Scientist: The target is a ChsH2 C-terminal OB-fold domain-containing protein from Mycobacteriales, possibly just one domain of it: MTQAVFGSADLLPIPITTDHDSAPFWAGCAQRKLLVALQADGTPVHPPVLVGTEDGPVRWVEAAGTATLHTWTVVRHPVDPAFPAPYAVVLVALTDFPSVRFLGTLDAETELEAGMPMRVRWEERSGVTIPQWEPDR

The starting binder is a nanobody of 119 residues: QVKLQESGGGLVQPGGSLRLSCASSVPVRSSASTGWYRQAPGKQRELVAGIGIKGGTYYADSVKGRFTISRDDAKNTVFLQMNSLTTEDTAVYYCNAYIFQGSTIDPYWGQGTQVTVSS

Backbone model:
């Protein structure tokens, strides 16, 4: 079973952006910056829960917005009418922070290959800027 | 350099009210988020309330309906209005802000203000 991935298609259609722990991520998205929370030693905190508690200060740094395609699936029979089939669900790993992964959706006809380069694409959804992923051609 | 200074703490009876202030040396409208944490003796620091760059708010379940966070951009100050206080609200209250620093967002903390709810 794939773990839930922060800031991806497993969010509600309108993401909850007011949580103080994750608000910096969404503030970055509004400026089309993909931010990653880092511990003092540079290890990503992902998902960013309980940041700013006794575990010390957490910085948010801009990632390059590039990734590699880890895996995908094509949904041909929709389970939610808000997401009409067919479409592909992709899981990408950031190139500069490979332990940080995102989900996204793509046209079902997109040619995909494991390990292929991906880049962030910014999508507006009900007033919220959301990262999505597309082939980096 | 960014400085956050809390004020408004003190001793209050159960059922009473206090208003905490967090004054910022930089514009609060440029904070990605400003929040209030509290830490009671022997407990972990916990998030109480937050307000984001667009003014959206968050509250912990334990304070919903009693506490209100607000922001005054002209005064560079974030407030926490605390009503209907109980002894369970006794803690040091800390202001925290996530502030843009070029290509990063960095956390900043105040020194804290004591709130004591006691008969």
């Amino acid at each position: 079973m794939t773990q839930a991935v922060f800031g991806s298609a497993d969010l509600l259609p309108i993401p909850i952006t007011t949580d103080h722990d994750s608000a910096p991520f969404w503030a970055g998205c509004a400026q089309r910056k993909l931010l990653v929370a880092l511990q003092a030693d540079g290890t990503p905190v992902h998902p960013p829960v309980l940041v700013g508690t006794e575990d010390g200060p957490v910085r948010w740094v801009e990632a390059a917005g590039t990734a590699t395609l880890h895996t995908w699936t094509v949904v041909r029979h929709p389970v939610d009418p808000a997401f009409p089939a067919p479409y592909a669900v992709v899981l990408v790993a950031l190139t500069d922070f490979p332990s940080v992964r995102f989900l996204g959706t793509l046209d079902a006809e997109t040619e995909l290959e494991a390990g292929m380069p991906m880049r962030v694409r910014w999508e507006e959804r009900s007033g919220v800027t959301i990262p999505q992923w597309e082939p980096d051609r | 350099q960014v400085k956050l200074q809390e004020s408004g703490g003190g001793l209050v009876q159960p059922g009473g009210s206090l208003r905490l202030s967090c004054a910022s040396s930089v514009p609060v409208r440029s904070s990605a988020s400003t929040g209030w944490y509290r830490q009671a003796p022997g407990k972990q620091r916990e998030l109480v309330a937050g307000i984001g760059i667009k003014g959206g708010t968050y509250y912990a379940d334990s304070v919903k309906g009693r506490f209100t966070i607000s922001r005054d951009d002209a005064k560079n100050t974030v407030f926490l209005q605390m009503n209907s206080l109980t002894t369970e609200d006794t803690a040091v209250y800390y202001c925290n802000a996530y502030i843009f620093q070029g290509s990063t967002i960095d956390p900043y903390w105040g020194q804290g203000t004591q709130v004591t709810v006691s008969s």

With residues numbered sequentially along each chain, where does it sit?

Colleague: The structures and binding effects are all computed, with nothing measured. The site spans the target's helical stretch from H20 to Q31, nearby loops, and strand residues L35 and V58 to E62. The binder's S33, Y37, L47, N96 and Y98 gather around target H20. In CDR3, F100 rests on target A27 and Q31, while I105 packs against target P24, L35 and W60 and forms a backbone hydrogen bond with W60. Each mutant is compared with the template, meaning the best design so far.

Scientist: Explain what P107Y does to binding.

Colleague: It is predicted to impair binding severely. The CDR3 proline packs against target V58, but with tyrosine the nanobody has no reliable pose. The large ring may not fit beside that strand.

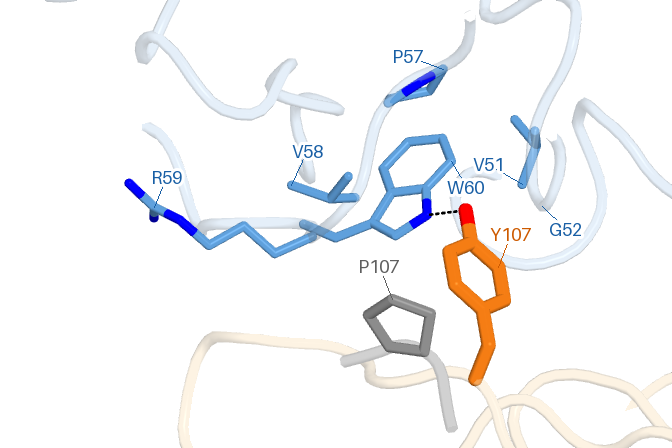
P107Y near target V51, G52 and P57 to W60, with the old side chain gray, the new one orange and target residues blue. Here and below, any dashes link polar atoms that lie close in one sampled model; the text follows the consensus of the predictions, so the two can differ.

Scientist: Before I order T57Y/G102E, does it hurt binding?

Colleague: Yes, predicted binding suffers badly. T57 in CDR2 only grazes target T18, and G102 in CDR3 grazes target K33. The mutant cannot be placed with confidence, and those faint contacts don't explain why. Losing glycine's flexibility could matter, but neither swap is isolated.

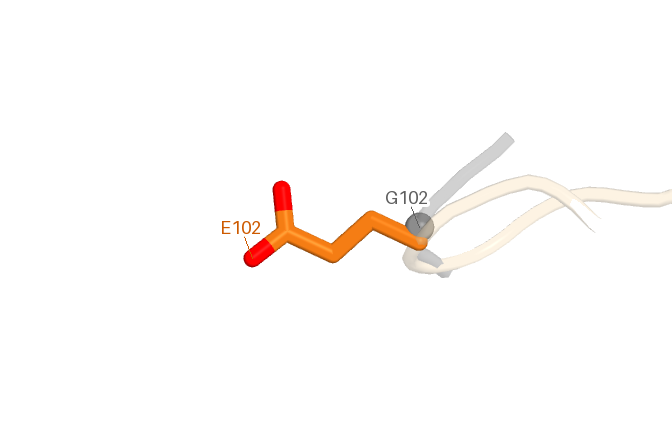
G102E, with no target residue close enough to be drawn.

Scientist: Does I105R/P107Y bind more tightly or more loosely than the template?

Colleague: Far more loosely, by prediction. The template has I105 against target P24, L35 and W60, and P107 against V58, whereas the mutant finds no convincing pose. Charged arginine seems ill suited to that hydrophobic patch, but P107Y is very damaging alone, so we can't single out I105R.

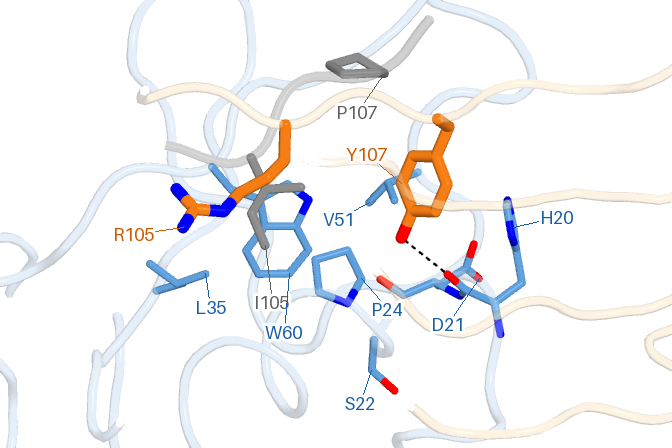
I105R/P107Y with target residues including P24, L35, V51 and W60.

Scientist: Which direction does binding move with F100L?

Colleague: Sharply downward in the prediction. The phenylalanine lies against target A27 and Q31, and with leucine the placement becomes uncertain. Both are hydrophobic, so this surface probably needs the breadth of an aromatic ring.

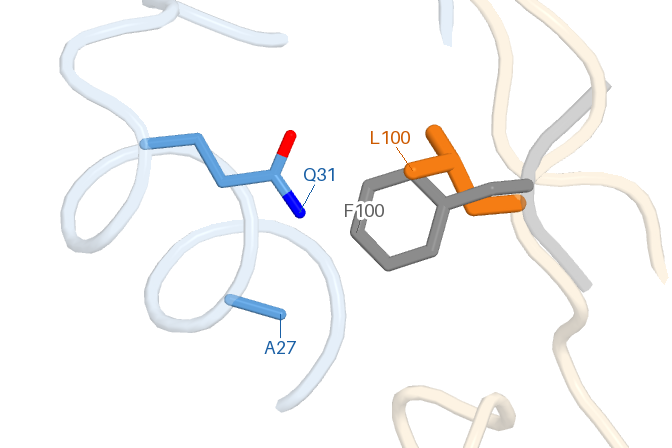
F100L beside target A27 and Q31.

Scientist: What does Y58E/F100W do to binding?

Colleague: It is predicted to enhance it, and this mutant becomes the template. In CDR2, Y58 hardly reaches target T18, while E58 packs on target D19 and H20 and hydrogen-bonds to the H20 backbone, despite sharing D19's negative charge. Where F100 meets target A27 and Q31, the larger W100 covers G28, Q31, K33 and L35. Either swap could account for the gain.

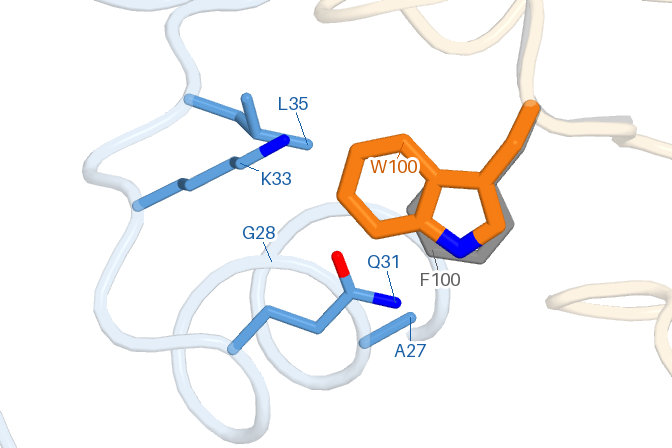
F100W among target A27, G28, Q31, K33 and L35.

Scientist: Would ordering S103Y cost me binding?

Colleague: Yes, a great deal is expected to go. In this template, the CDR3 serine only brushes target K33, L35 and E62, and tyrosine leaves no dependable pose. Such light contacts say little, though a bulky ring might disturb the loop.

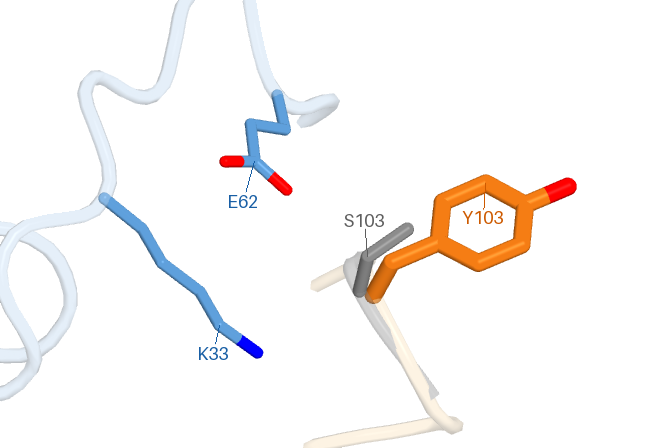
S103Y near target K33 and E62.

Scientist: Is Y98I tighter or looser than the template?

Colleague: It is modelled as much looser. Here Y98 in CDR3 packs on target P24 and V51 and hydrogen-bonds to the backbone of G52. With isoleucine, no clear binding arrangement emerges. It lacks both the flat ring and the hydroxyl, and either loss could matter.

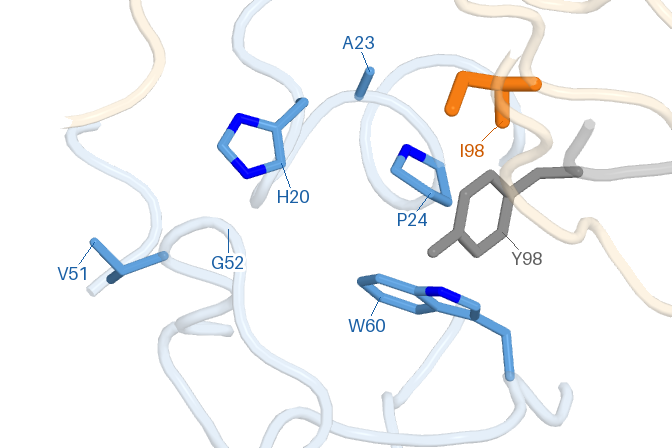
Y98I with target residues including H20, P24, V51, G52 and W60.

Scientist: Which way does binding go with A32M/Y98I/I105L?

Colleague: Predicted binding drops steeply. A32 in CDR1 skims target A23, P24 and A27, Y98 holds the contacts just described, and I105 sits against target P24, L35 and W60. The mutant has no trustworthy pose. Since Y98I alone does comparable harm, we learn little about the other swaps.

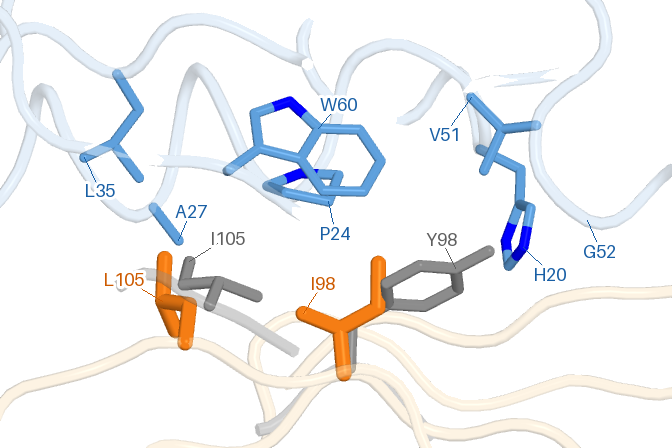
I105L and Y98I laid onto the earlier design's pose, with target residues including P24, L35, V51 and W60.

Scientist: Explain the effect of T34I/D106Y/P107L.

Colleague: Computed binding improves, so all three swaps enter the template. Position 34 in CDR1 stays at the fringe of target H20. In CDR3, Y106 trades the aspartate's salt bridge with target R59 for packing against it. L107 still packs on target V58 and adds a backbone hydrogen bond to it, plausibly because leucine has the amide hydrogen that proline lacks. Tyrosine has one too, so side-chain shape presumably also counts.

Elsewhere, binder S33, N96 and Y98 gain contacts with target H20, while binder Y37 loses its hydrogen bonds to H20 and the V51 backbone and its packing on G52. No single swap can take the credit.

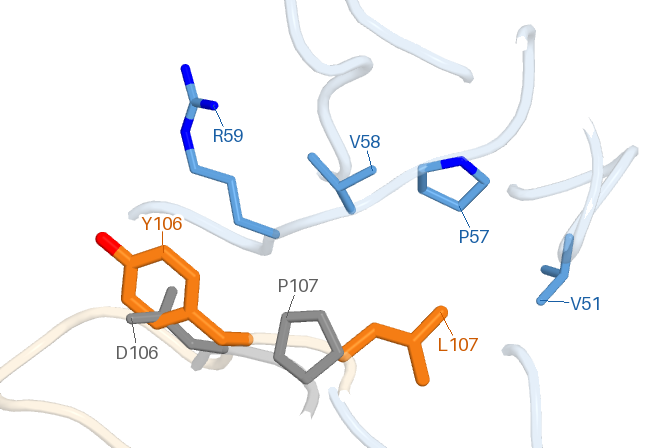
P107L and D106Y beside target V51, P57, V58 and R59.

Scientist: Before I34V/E58Y/W100F goes on the order sheet, does it hurt?

Colleague: Yes, predicted binding suffers heavily. Valine at 34 is as marginal to target H20 as isoleucine. Y58 gives up the packing on target D19 and the hydrogen bond to the H20 backbone, merely grazing T18. F100 only skims target A27 and Q31, where tryptophan also covers G28, K33 and L35. Those losses at 58 and 100 are the likely cause.

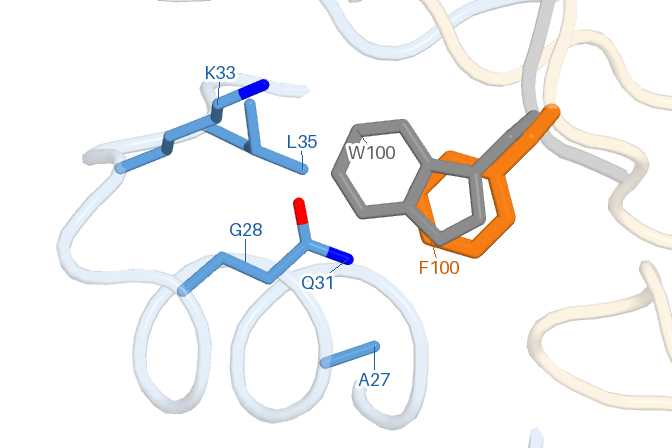
W100F with target A27, G28, Q31, K33 and L35.

Scientist: Does N96D bind more tightly or more loosely than the template?

Colleague: More tightly, the prediction says, and it is the new template. At the base of CDR3, aspartate keeps asparagine's hydrogen bond to target H20 and also packs against it. A carboxylate may be the better partner for histidine, enough to outweigh the like charge of target D21 nearby.

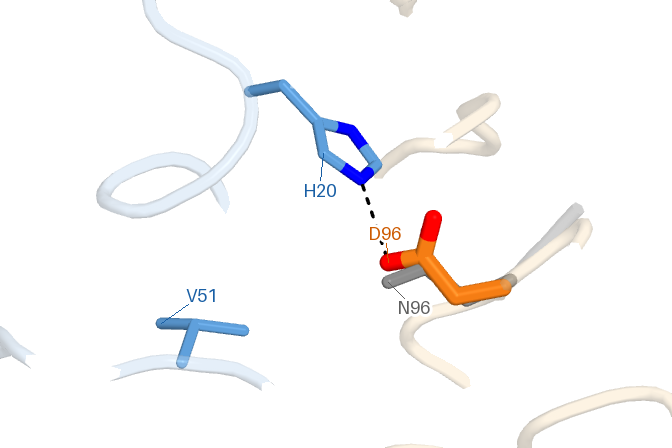
N96D near target H20 and V51.

Scientist: Which direction does D96N/W100F/Y106D move binding?

Colleague: A long way down, as modelled. N96 keeps the hydrogen bond to target H20 but loses the packing, and F100 again has only a glancing touch on target A27 and Q31. D106 packs on target R59 and restores the salt bridge. Binder A32 gains target P24, while binder W109 loses G52. The salt bridge evidently cannot offset the combined losses.

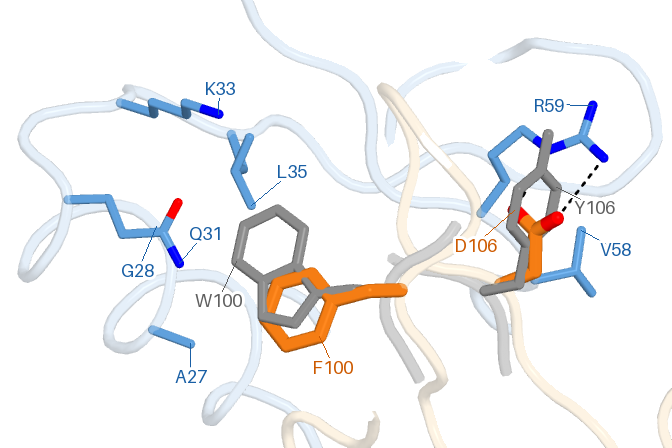
W100F and Y106D with target A27, G28, Q31, K33, L35, V58 and R59.

Scientist: What does G35R/E58Y do to binding?

Colleague: It is expected to impair it greatly, leaving the pose unresolved. G35 in CDR1 lies just within reach of target H20, where arginine may be too large. E58Y also removes the glutamate that hydrogen-bonds to the H20 backbone, so the blame can't be divided.

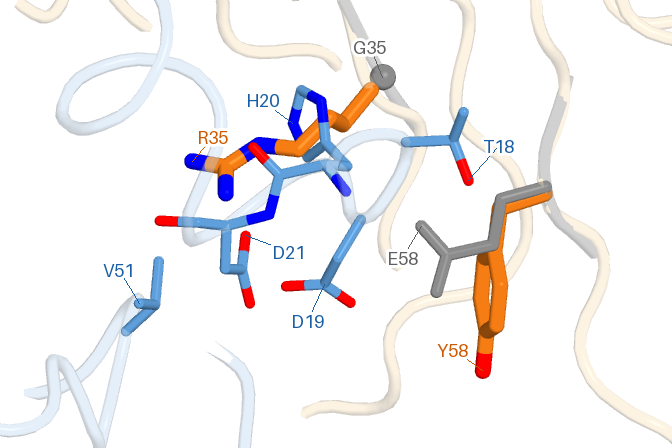
E58Y and G35R laid onto the earlier design's pose, with target T18 to D21 and V51.

Scientist: If I order G50Q, does binding suffer?

Colleague: Yes, the predicted loss is large. The CDR2 glycine scarcely meets target H20, whereas glutamine packs on it and hydrogen-bonds to the backbone of target T18. But binder S33 and D96 lose their packing on H20, and binder Y37 loses a hydrogen bond to target D21. The new side chain seems to displace better contacts than it makes.

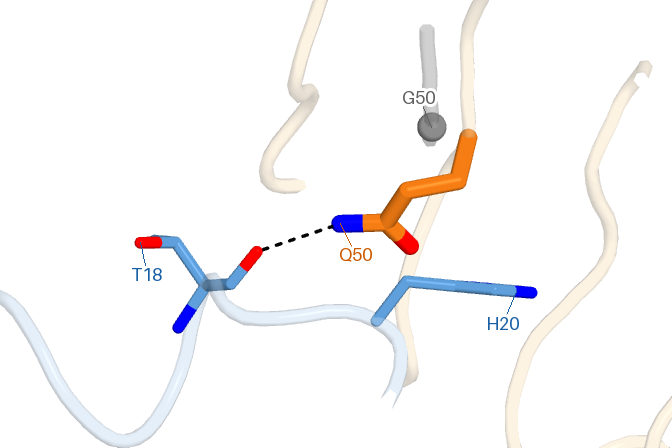
G50Q beside target T18 and H20.

Scientist: Is E58N/T104W tighter or looser than the template?

Colleague: Looser in the prediction. N58 keeps the hydrogen bond to the backbone of target H20, packs on T18 and D19, and removes the like-charge pairing with D19. In CDR3, W104 adds target V61 to the threonine's contact with R59. These all look favorable, so the contacts don't explain the decline.

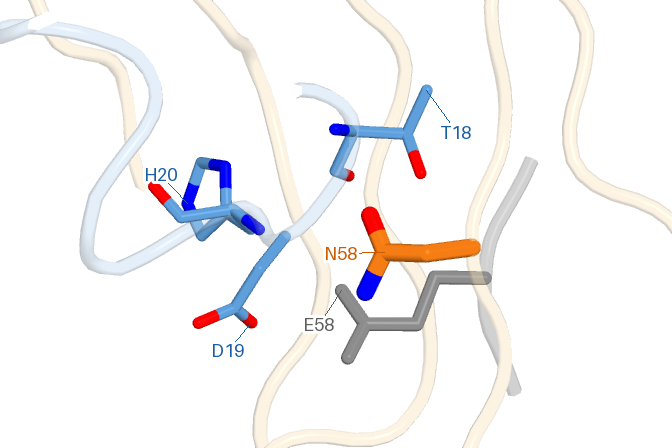
E58N beside target T18, D19 and H20.

Scientist: Which way does binding move with S31A/G56N?

Colleague: Upward, by prediction, and both swaps are kept. Position 31 in CDR1 has no lasting target contact as serine or alanine. In CDR2, G56 has none either, but N56 packs on target T18. That added contact is a plausible reason, though the swaps aren't separated.

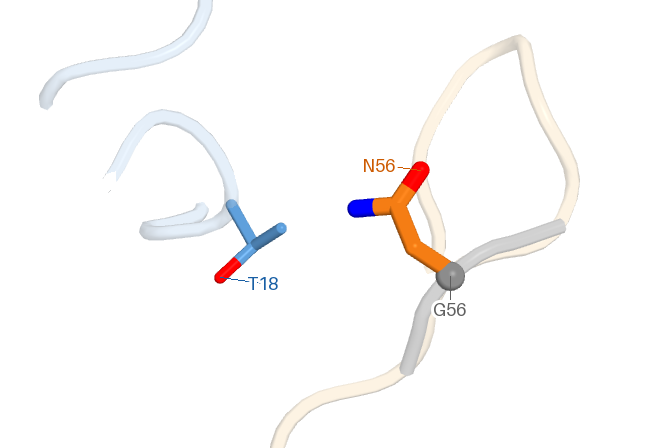
G56N next to target T18.

Scientist: Which design is best overall?

Colleague: That one, S31A/T34I/G56N/Y58E/N96D/F100W/D106Y/P107L relative to the start. It is predicted to bind far better than the starting nanobody, with a confidently modelled interface: QVKLQESGGGLVQPGGSLRLSCASSVPVRSAASIGWYRQAPGKQRELVAGIGIKGNTEYADSVKGRFTISRDDAKNTVFLQMNSLTTEDTAVYYCDAYIWQGSTIYLYWGQGTQVTVSS

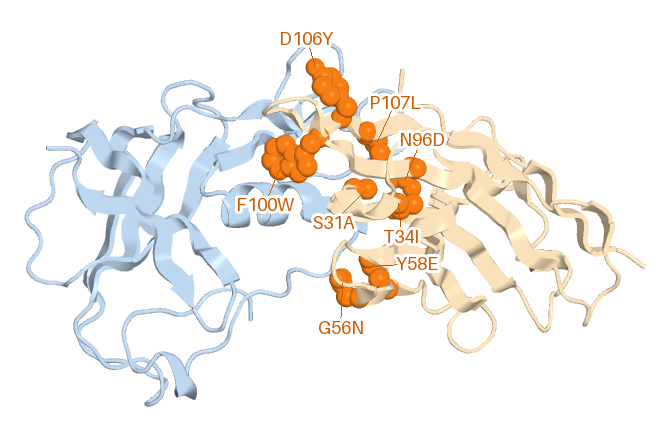
The whole final complex, with the target pale blue, the binder pale orange and side chains that differ from the start as orange spheres.

Scientist: So what does this target want from a binder?

Colleague: The predictions favor a close fit around target H20, with hydrogen bonds from binder S33 and D96, packing from L47 and Y98, and E58 reaching its backbone. Aspartate beats asparagine at 96, and the acids at 58 and 96 are tolerated despite acidic neighbors on the target. Binder N56 and Y37 flank this cluster, meeting target T18 and D21 respectively.

They also favor aromatic rings in CDR3: tyrosine at 98, and tryptophan at 100 spreading from target A27 to L35. Binder I105 and L107 supply aliphatic packing and backbone hydrogen bonds along the target's V58 to W60 strand, with Y106 against R59, though the support for W100, Y106, L107, E58 and N56 comes from combined swaps.

The predictions argue against isoleucine at 98, leucine at 100, tyrosine at 103 or 107, and glutamine in place of G50, where a new contact comes at the expense of those already surrounding target H20.